# Fitting a helical minibinder to a gluconate 2-dehydrogenase subunit 3 family protein

An arginine projects from one helix of this target, carrying a positive charge among aromatic, aliphatic and small polar neighbours. The target is a bacterial protein of the gluconate 2-dehydrogenase subunit 3 family, possibly a single domain of it, and the binder is a 66-residue chain with three helices. Every structure and outcome here is computed, with no measurement behind it.

Target sequence: MADIERRALMKGAALGALAFTVSGTTVMLTASQARARNVPYRMLKEHEAETLAALGETLVPGARDAGMAHFIDQQISVPPEEALLQARILNVRPPFANLYRAAIGVVDRASDKIHGKRFAGLSADTQREFVNLMRQNKLEGWQGGPPGAFVYTVLRSDAVDVVYSTMDGYEMLGVPYMPHVAPDRRW

Starting binder: SLEDTLMNYAMSLFNKVARIKEGREEYDKLMAAYFEAKGNGASDEEKHAIIYEMIDAFIDVLIENS

This is the structural model for those sequences.
């Protein structure tokens, strides 16, 4: 019985339970559970997490509540060869935190230039307009970060994984990062 | 190559929407466009743009059918 339950739990570990630190103790939670419990971010600043949650929700409805920000925060701190991030799938050179924090930064700089405030402070309609221009590389003030179309694709893809399929997404993501093969690109 | 990486990802998304009529329709259209471009010697940039369009289309189908 324990062996059957252990086998099910090992397949269940591919179902999106992640190791979070809660009050000094390691707890296995989904990203959604971590968000609901307001688990402190390990690497993201509060405003970075706010921007990322807003971006995820704009790109894929439900991504905020599914724990977009907690997922990314946790995943940028694991060994690159174990990451479930779309940056890994798209063969970005680790550490993956460089891509995600650069993406958040360029979004908020462009948002501030165009609208006078960070992305998370925009209305829902303005957020949708922003990401539509981002995917076309047509945002003014977009400087010093990954291309807008690439940021759009990476973040939208992560949001899909967070909302729809940790289990299926893990299987479909495969093992694209191979440490014995040099990554193709920085971004 | 980036082309192979993008195509592998597009196909993983297609697996999520393959049972949806709109997903199969987008696959047929955009994969035909991709192979036509490839057969005509299109640049890497042109081929990547088609694959990005596939990724976007499959995500749209997924969201619309959720």

The starting binder meets the target through helices 1 and 3. It serves as the first running best, and each step modifies whichever design holds that place.

## Step 1: Y9S+D56Q

Binder Tyr9, in helix 1, lies against target Gln86, Ile89 and Ser157, hydrogen bonding to the serine. Binder Asp56, in helix 3, touches and hydrogen bonds to target Tyr152 and forms a salt bridge with Arg156.

The double substitution underperforms in silico. In a shifted pose, Ser9 only grazes target Gln86 and Ile89, while Gln56 keeps just a hydrogen bond to Arg156. Losing the ring, the charge or both could be responsible.

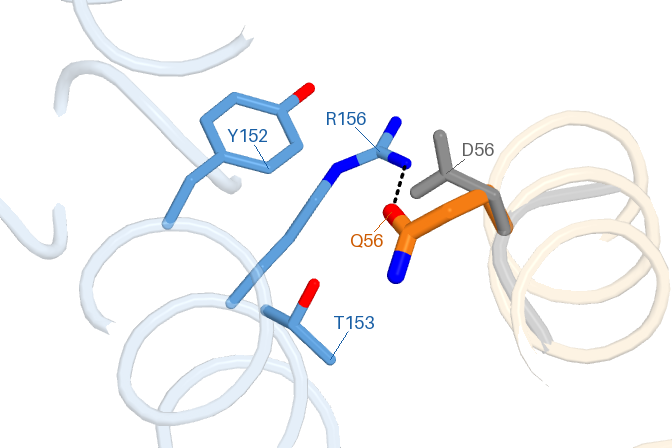
D56Q near target Tyr152, Thr153 and Arg156, with the old binder laid onto the new pose, the old side chain gray, the new one orange and target residues blue. Only one of the repeated predictions is pictured each time, with dashes for its possible hydrogen bonds; the description keeps to bonds found in a majority of the models.

## Step 2: D56P

Proline replaces binder Asp56, the partner of target Tyr152 and Arg156.

Predicted affinity falls sharply, and the binder cannot be placed reliably. Proline has no charge and lacks the backbone NH that a helix uses for hydrogen bonding, so it may disturb helix 3 as well as remove the polar contacts.

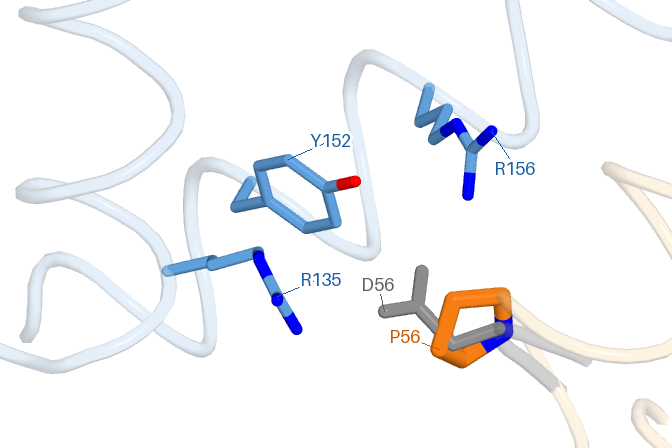
D56P laid onto the earlier design's pose, with target Arg135, Tyr152 and Arg156.

## Step 3: D56F

The same binder aspartate, paired with target Tyr152 and Arg156, becomes phenylalanine.

This variant is far inferior by the score and has no dependable binding geometry. Phenylalanine fits a helix much more readily than proline, which suggests that the missing carboxylate is a problem common to both.

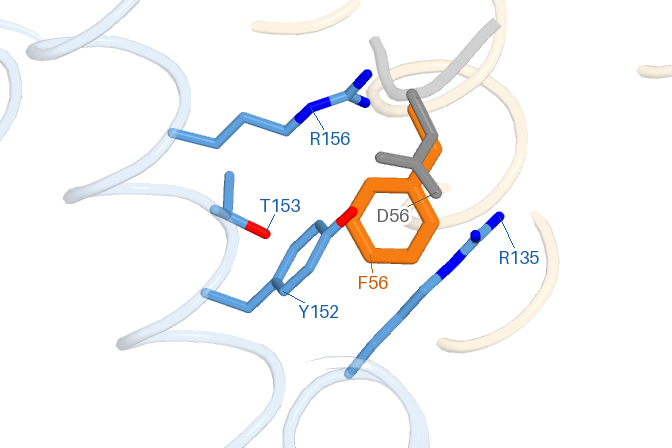
D56F beside target Arg135, Tyr152, Thr153 and Arg156.

## Step 4: Y52I

Binder Tyr52, in helix 3, rests against target Thr153 and is changed to isoleucine.

The result is a predicted loss. Ile52 scarcely reaches Thr153, and the pose moves: binder Asp56 loses its hydrogen bond to target Tyr152, and binder Tyr9 switches its own from target Ser157 to Asp161. A short, branched side chain probably covers this surface less well than a ring.

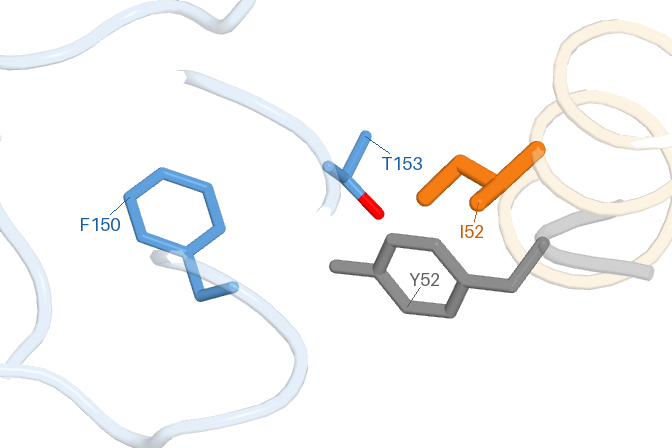
Y52I with target Phe150 and Thr153.

## Step 5: L2Q+I59W

Binder Leu2, in helix 1, has no consistent target partner, whereas binder Ile59, in helix 3, sits against target Arg156 and Val160. They become glutamine and tryptophan.

Predicted binding is greatly reduced, and the arrangement of the complex is uncertain. The large indole may not fit against the target helix, but its effect cannot be separated from that of Gln2.

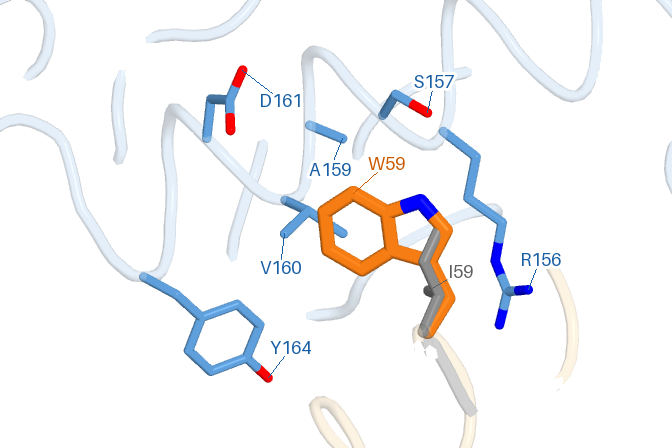
I59W laid onto the earlier design's pose, among target residues including Arg156, Ser157, Val160 and Tyr164.

## Step 6: S1Y

Tyrosine replaces Ser1, at the binder's nonhelical tip, where there is no lasting contact with the target.

The variant is inferior by the score, so the starting design remains the running best. No trustworthy pose emerges, leaving no contacts to explain the loss.

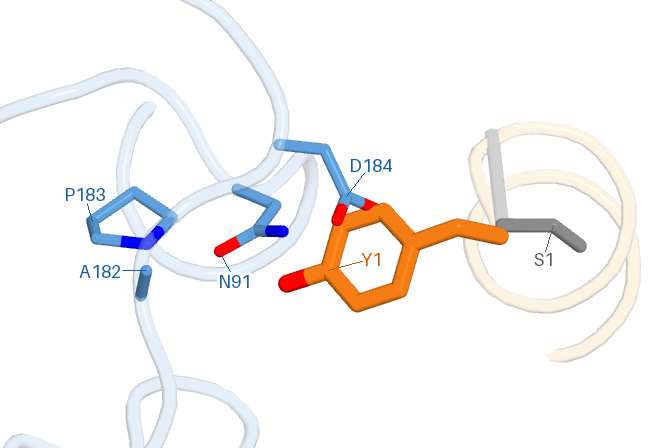
S1Y laid onto the earlier design's pose, near target Asn91, Ala182, Pro183 and Asp184.

## Step 7: S12Y

Binder Ser12, about one turn along helix 1 from Tyr9, touches target Met172. It becomes tyrosine.

Predicted affinity rises sharply, and S12Y is carried forward in the new running best. Tyr12 still contacts Met172, while the pose adjusts and binder Ile59 leaves target Val160. Aromatic rings associate well with methionine and offer much more surface than serine, which may explain part of the gain.

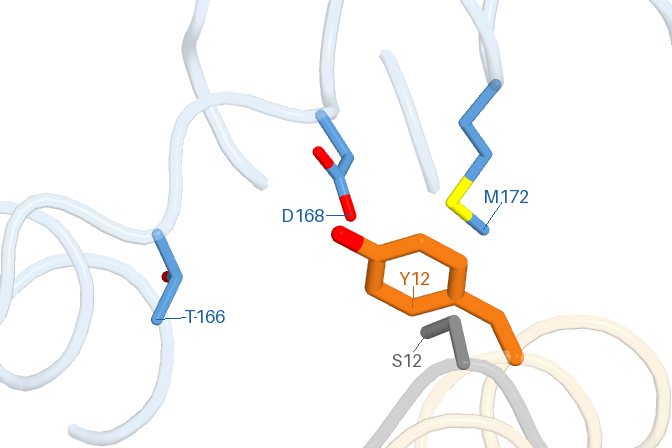
S12Y with target Thr166, Asp168 and Met172.

## Step 8: F35N

In the running best, binder Phe35 reaches from helix 2 to target Trp187. Asparagine takes its place.

Predicted binding is reduced. The pose shifts and Asn35 finds no regular partner on the target. A small amide is probably a poor substitute for a nonpolar ring, whether against the tryptophan or within the binder's own fold.

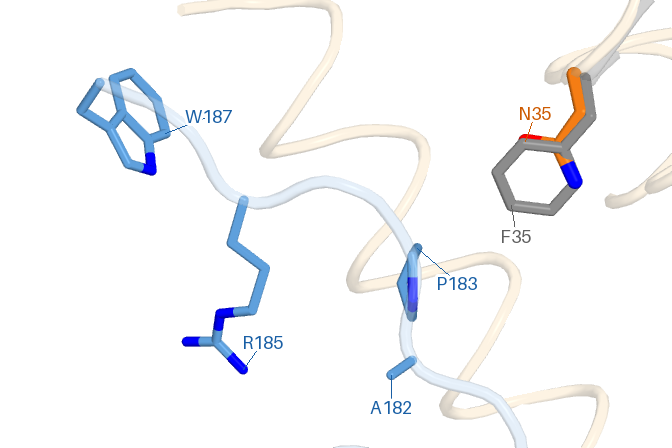
F35N near target Ala182, Pro183, Arg185 and Trp187.

## Step 9: N8P+F35Y

Binder Asn8, in helix 1, contacts target Met178 and becomes proline. Binder Phe35, against target Trp187, gains a hydroxyl as tyrosine.

Together they give a large predicted loss. Neither new residue maintains a target contact, and the shifted pose lacks a hydrogen bond that the running best makes between binder Thr5 and target Asn91. Proline inside helix 1 is a likely cause, although Tyr35 may contribute.

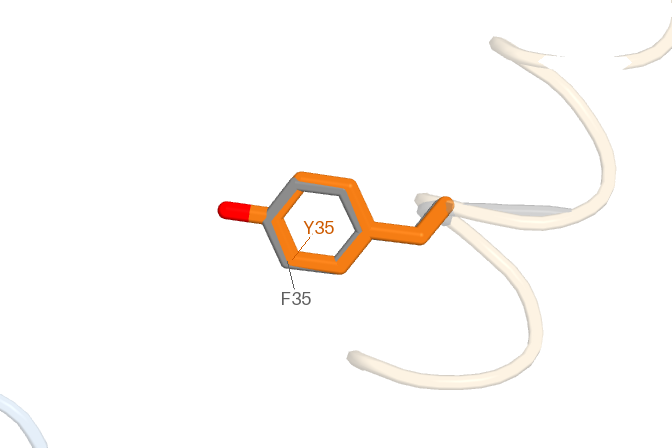
F35Y with the old binder laid onto the new pose and no target residue close enough to draw.

## Step 10: D56K

Binder Asp56 still engages target Tyr152 and Arg156, with a backbone hydrogen bond to the arginine alongside the salt bridge. Lysine reverses its charge.

The variant underperforms heavily in silico, with no well-defined placement on the target. A positive amine would be expected to repel Arg156 where the carboxylate attracts it.

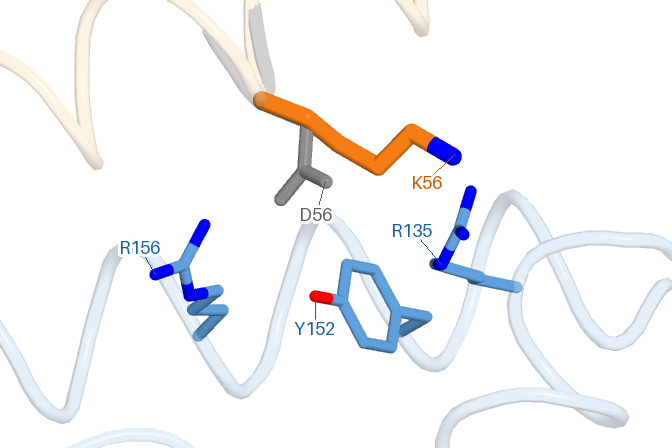
D56K laid onto the earlier design's pose, with target Arg135, Tyr152 and Arg156.

## Step 11: Y9S+Y52F

Binder Tyr9 now contacts target Gln86, Leu90, Ser157 and Met172, retaining its hydrogen bond to Ser157. Binder Tyr52 covers target Ala149, Phe150 and Thr153. The first tyrosine shrinks to serine and the second loses its hydroxyl.

Predicted affinity falls steeply. Ser9 merely brushes target Gln86 and Ile89, and Phe52 settles against Leu90 and Thr153. As the pose moves, binder Ile59 regains target Val160, but binder Ile55 and Asp56 part from target Thr153 and Tyr152, respectively. Both variants containing Ser9 fare poorly, which points toward a role for the Tyr9 ring, though neither isolates it.

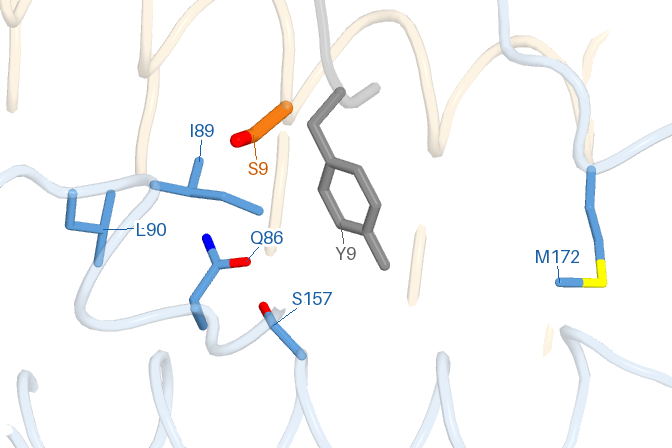
Y9S among target Gln86, Ile89, Leu90, Ser157 and Met172.

## Step 12: L6S+D56I

Binder Leu6, in helix 1, makes glancing contact with target Leu90 and becomes serine. Binder Asp56, bound to target Tyr152 and Arg156, becomes isoleucine.

By the score, this pair is far inferior to the running best. The binder adopts a different pose, with Ser6 against target Tyr164 and Ile56 against Arg156. Isoleucine can touch the arginine but cannot pair with its charge, so the binder may have lost an orienting interaction. The share due to Ser6 is unknown.

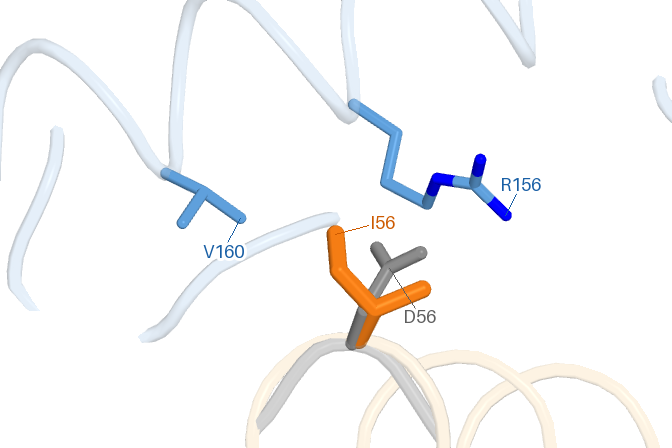
D56I with the old binder laid onto the new pose, beside target Arg156 and Val160.

## Step 13: F35H

Histidine replaces binder Phe35, the helix 2 neighbour of target Trp187.

A predicted loss follows. The pose shifts, and His35 holds no persistent target contact. Taken with the asparagine result, this suggests that the position prefers a hydrophobic side chain and that a ring alone is not enough.

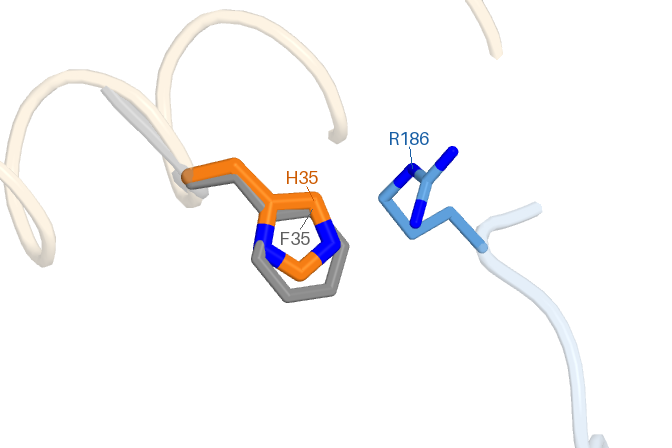
F35H with the old binder laid onto the new pose, near target Arg186.

## Step 14: D56F

Phenylalanine again replaces the binder aspartate that links target Tyr152 and Arg156, this time with binder Tyr12 present.

Predicted binding is severely reduced, and the binder's position is again unresolved. Whatever Tyr12 adds on helix 1 apparently cannot make up for this change on helix 3.

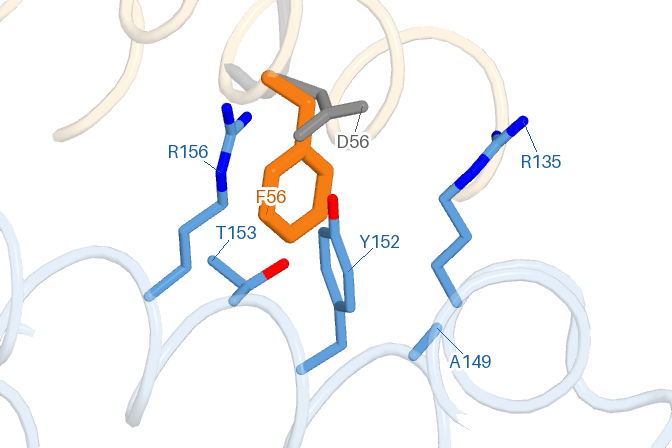
D56F laid onto the earlier design's pose, with target Arg135, Ala149, Tyr152, Thr153 and Arg156.

## Step 15: L30Y+L62I

Binder Leu30, in helix 2, becomes tyrosine, and Leu62, in helix 3, becomes isoleucine. Neither leucine consistently touches the target in the running best.

The pair outperforms that design in silico, and both substitutions join S12Y in the new running best. Tyr30 has no stable target partner, Ile62 just skims target Val160, and the shifted pose separates binder Phe35 from target Trp187. These contacts do not explain the gain, and neither substitution can be credited alone.

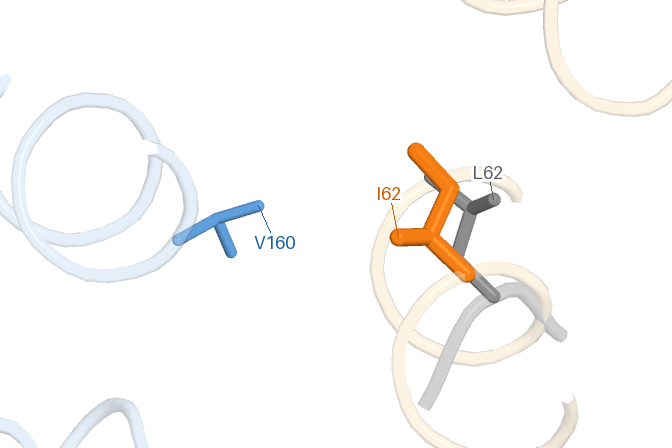
L62I beside target Val160.

## Step 16: L2W

Binder Leu2, near the beginning of helix 1, now lies against target Phe150. It is enlarged to tryptophan.

Predicted affinity falls, so leucine stays. Trp2 reaches target Leu90 as well as Phe150, and binder Lys16 gains a hydrogen bond to the backbone of target Thr166, but binder Thr5 loses its bond to target Asn91. The bulky ring may push the binder into a less favorable position despite the added contacts.

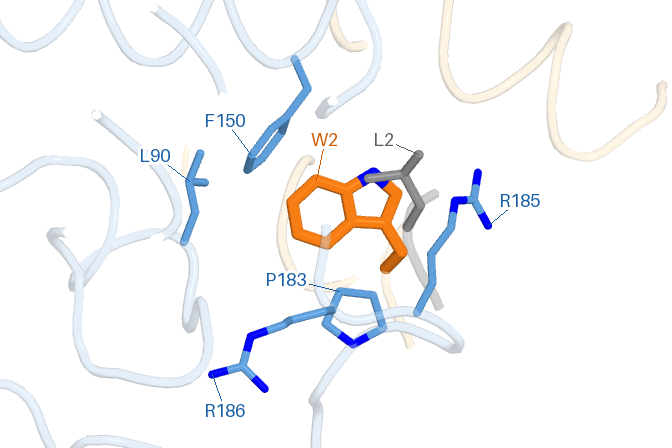
L2W with target Leu90, Phe150, Pro183, Arg185 and Arg186.

## Step 17: I59L

Binder Ile59, in helix 3, contacts only target Arg156 in the running best. Leucine keeps the same size but moves the branch one carbon farther from the backbone.

Predicted binding is improved, and the substitution is kept. Leu59 fits against target Arg156, Ser157 and Val160. In the adjusted pose, binder Tyr9 gains a hydrogen bond to target Gln86 and contact with Thr153, and binder Tyr12 reaches target Ile89. Binder Thr5 gives up its bond to target Asn91, and binder Ile63 leaves target Val60. Leucine's shape probably suits the target helix better, which may also let helix 1 settle more closely.

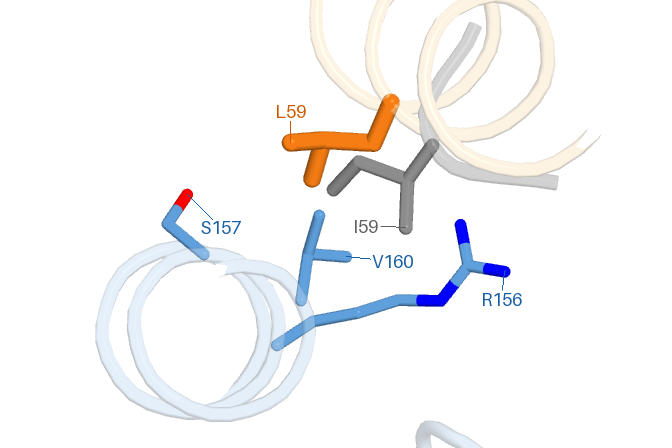
I59L against target Arg156, Ser157 and Val160.

## The resulting design

The overall best carries S12Y+L30Y+I59L+L62I. It is far superior to the start by the score, and its interface is predicted with confidence.

Final binder: SLEDTLMNYAMYLFNKVARIKEGREEYDKYMAAYFEAKGNGASDEEKHAIIYEMIDAFLDVIIENS

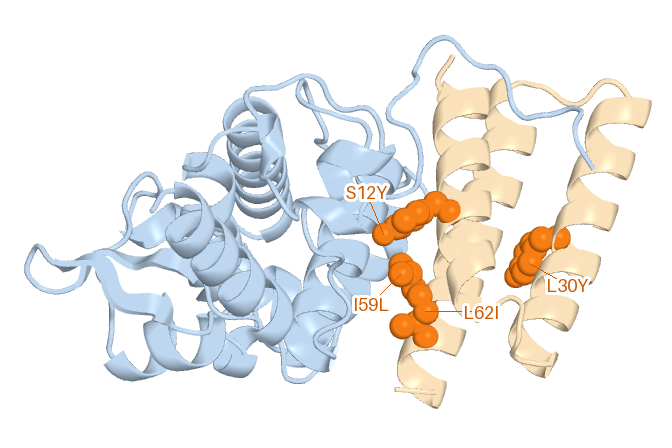
The whole final complex, with the target pale blue, the binder pale orange and the side chains that differ from the start as orange spheres.

## What this target wants from a binder

On helix 3, the predictions most clearly favor aspartate at binder position 56, where it hydrogen bonds to target Tyr152 and pairs with Arg156. Binder Asp60 shares that arginine, though its contribution is untested. The surrounding contacts are largely nonpolar: binder Tyr52 covers target Ala149, Phe150 and Thr153, binder Ile55 meets Thr153, and binder Ile63 lies on target Val160 and Tyr164. Tyrosine is preferred to isoleucine at binder position 52, and leucine to isoleucine at 59.

On helix 1, the predictions favor tyrosines, which combine a broad ring with a hydrogen-bonding tip. In the final model, binder Tyr9 lies against target Ile89 and Leu90 and bonds to Gln86 and Ser157. Binder Tyr12, the source of the largest predicted gain, touches target Ile89 and bonds to Asp168, which also forms a salt bridge with binder Lys16.

The predictions argue against replacing binder Asp56, placing proline in these helices, or putting large aromatics at binder positions 1 and 2. They also disfavor polar replacements for binder Phe35, even though its target contact is absent from the final design. Serine at binder position 9 and tryptophan at 59 look unfavorable too, but that evidence comes only from paired substitutions.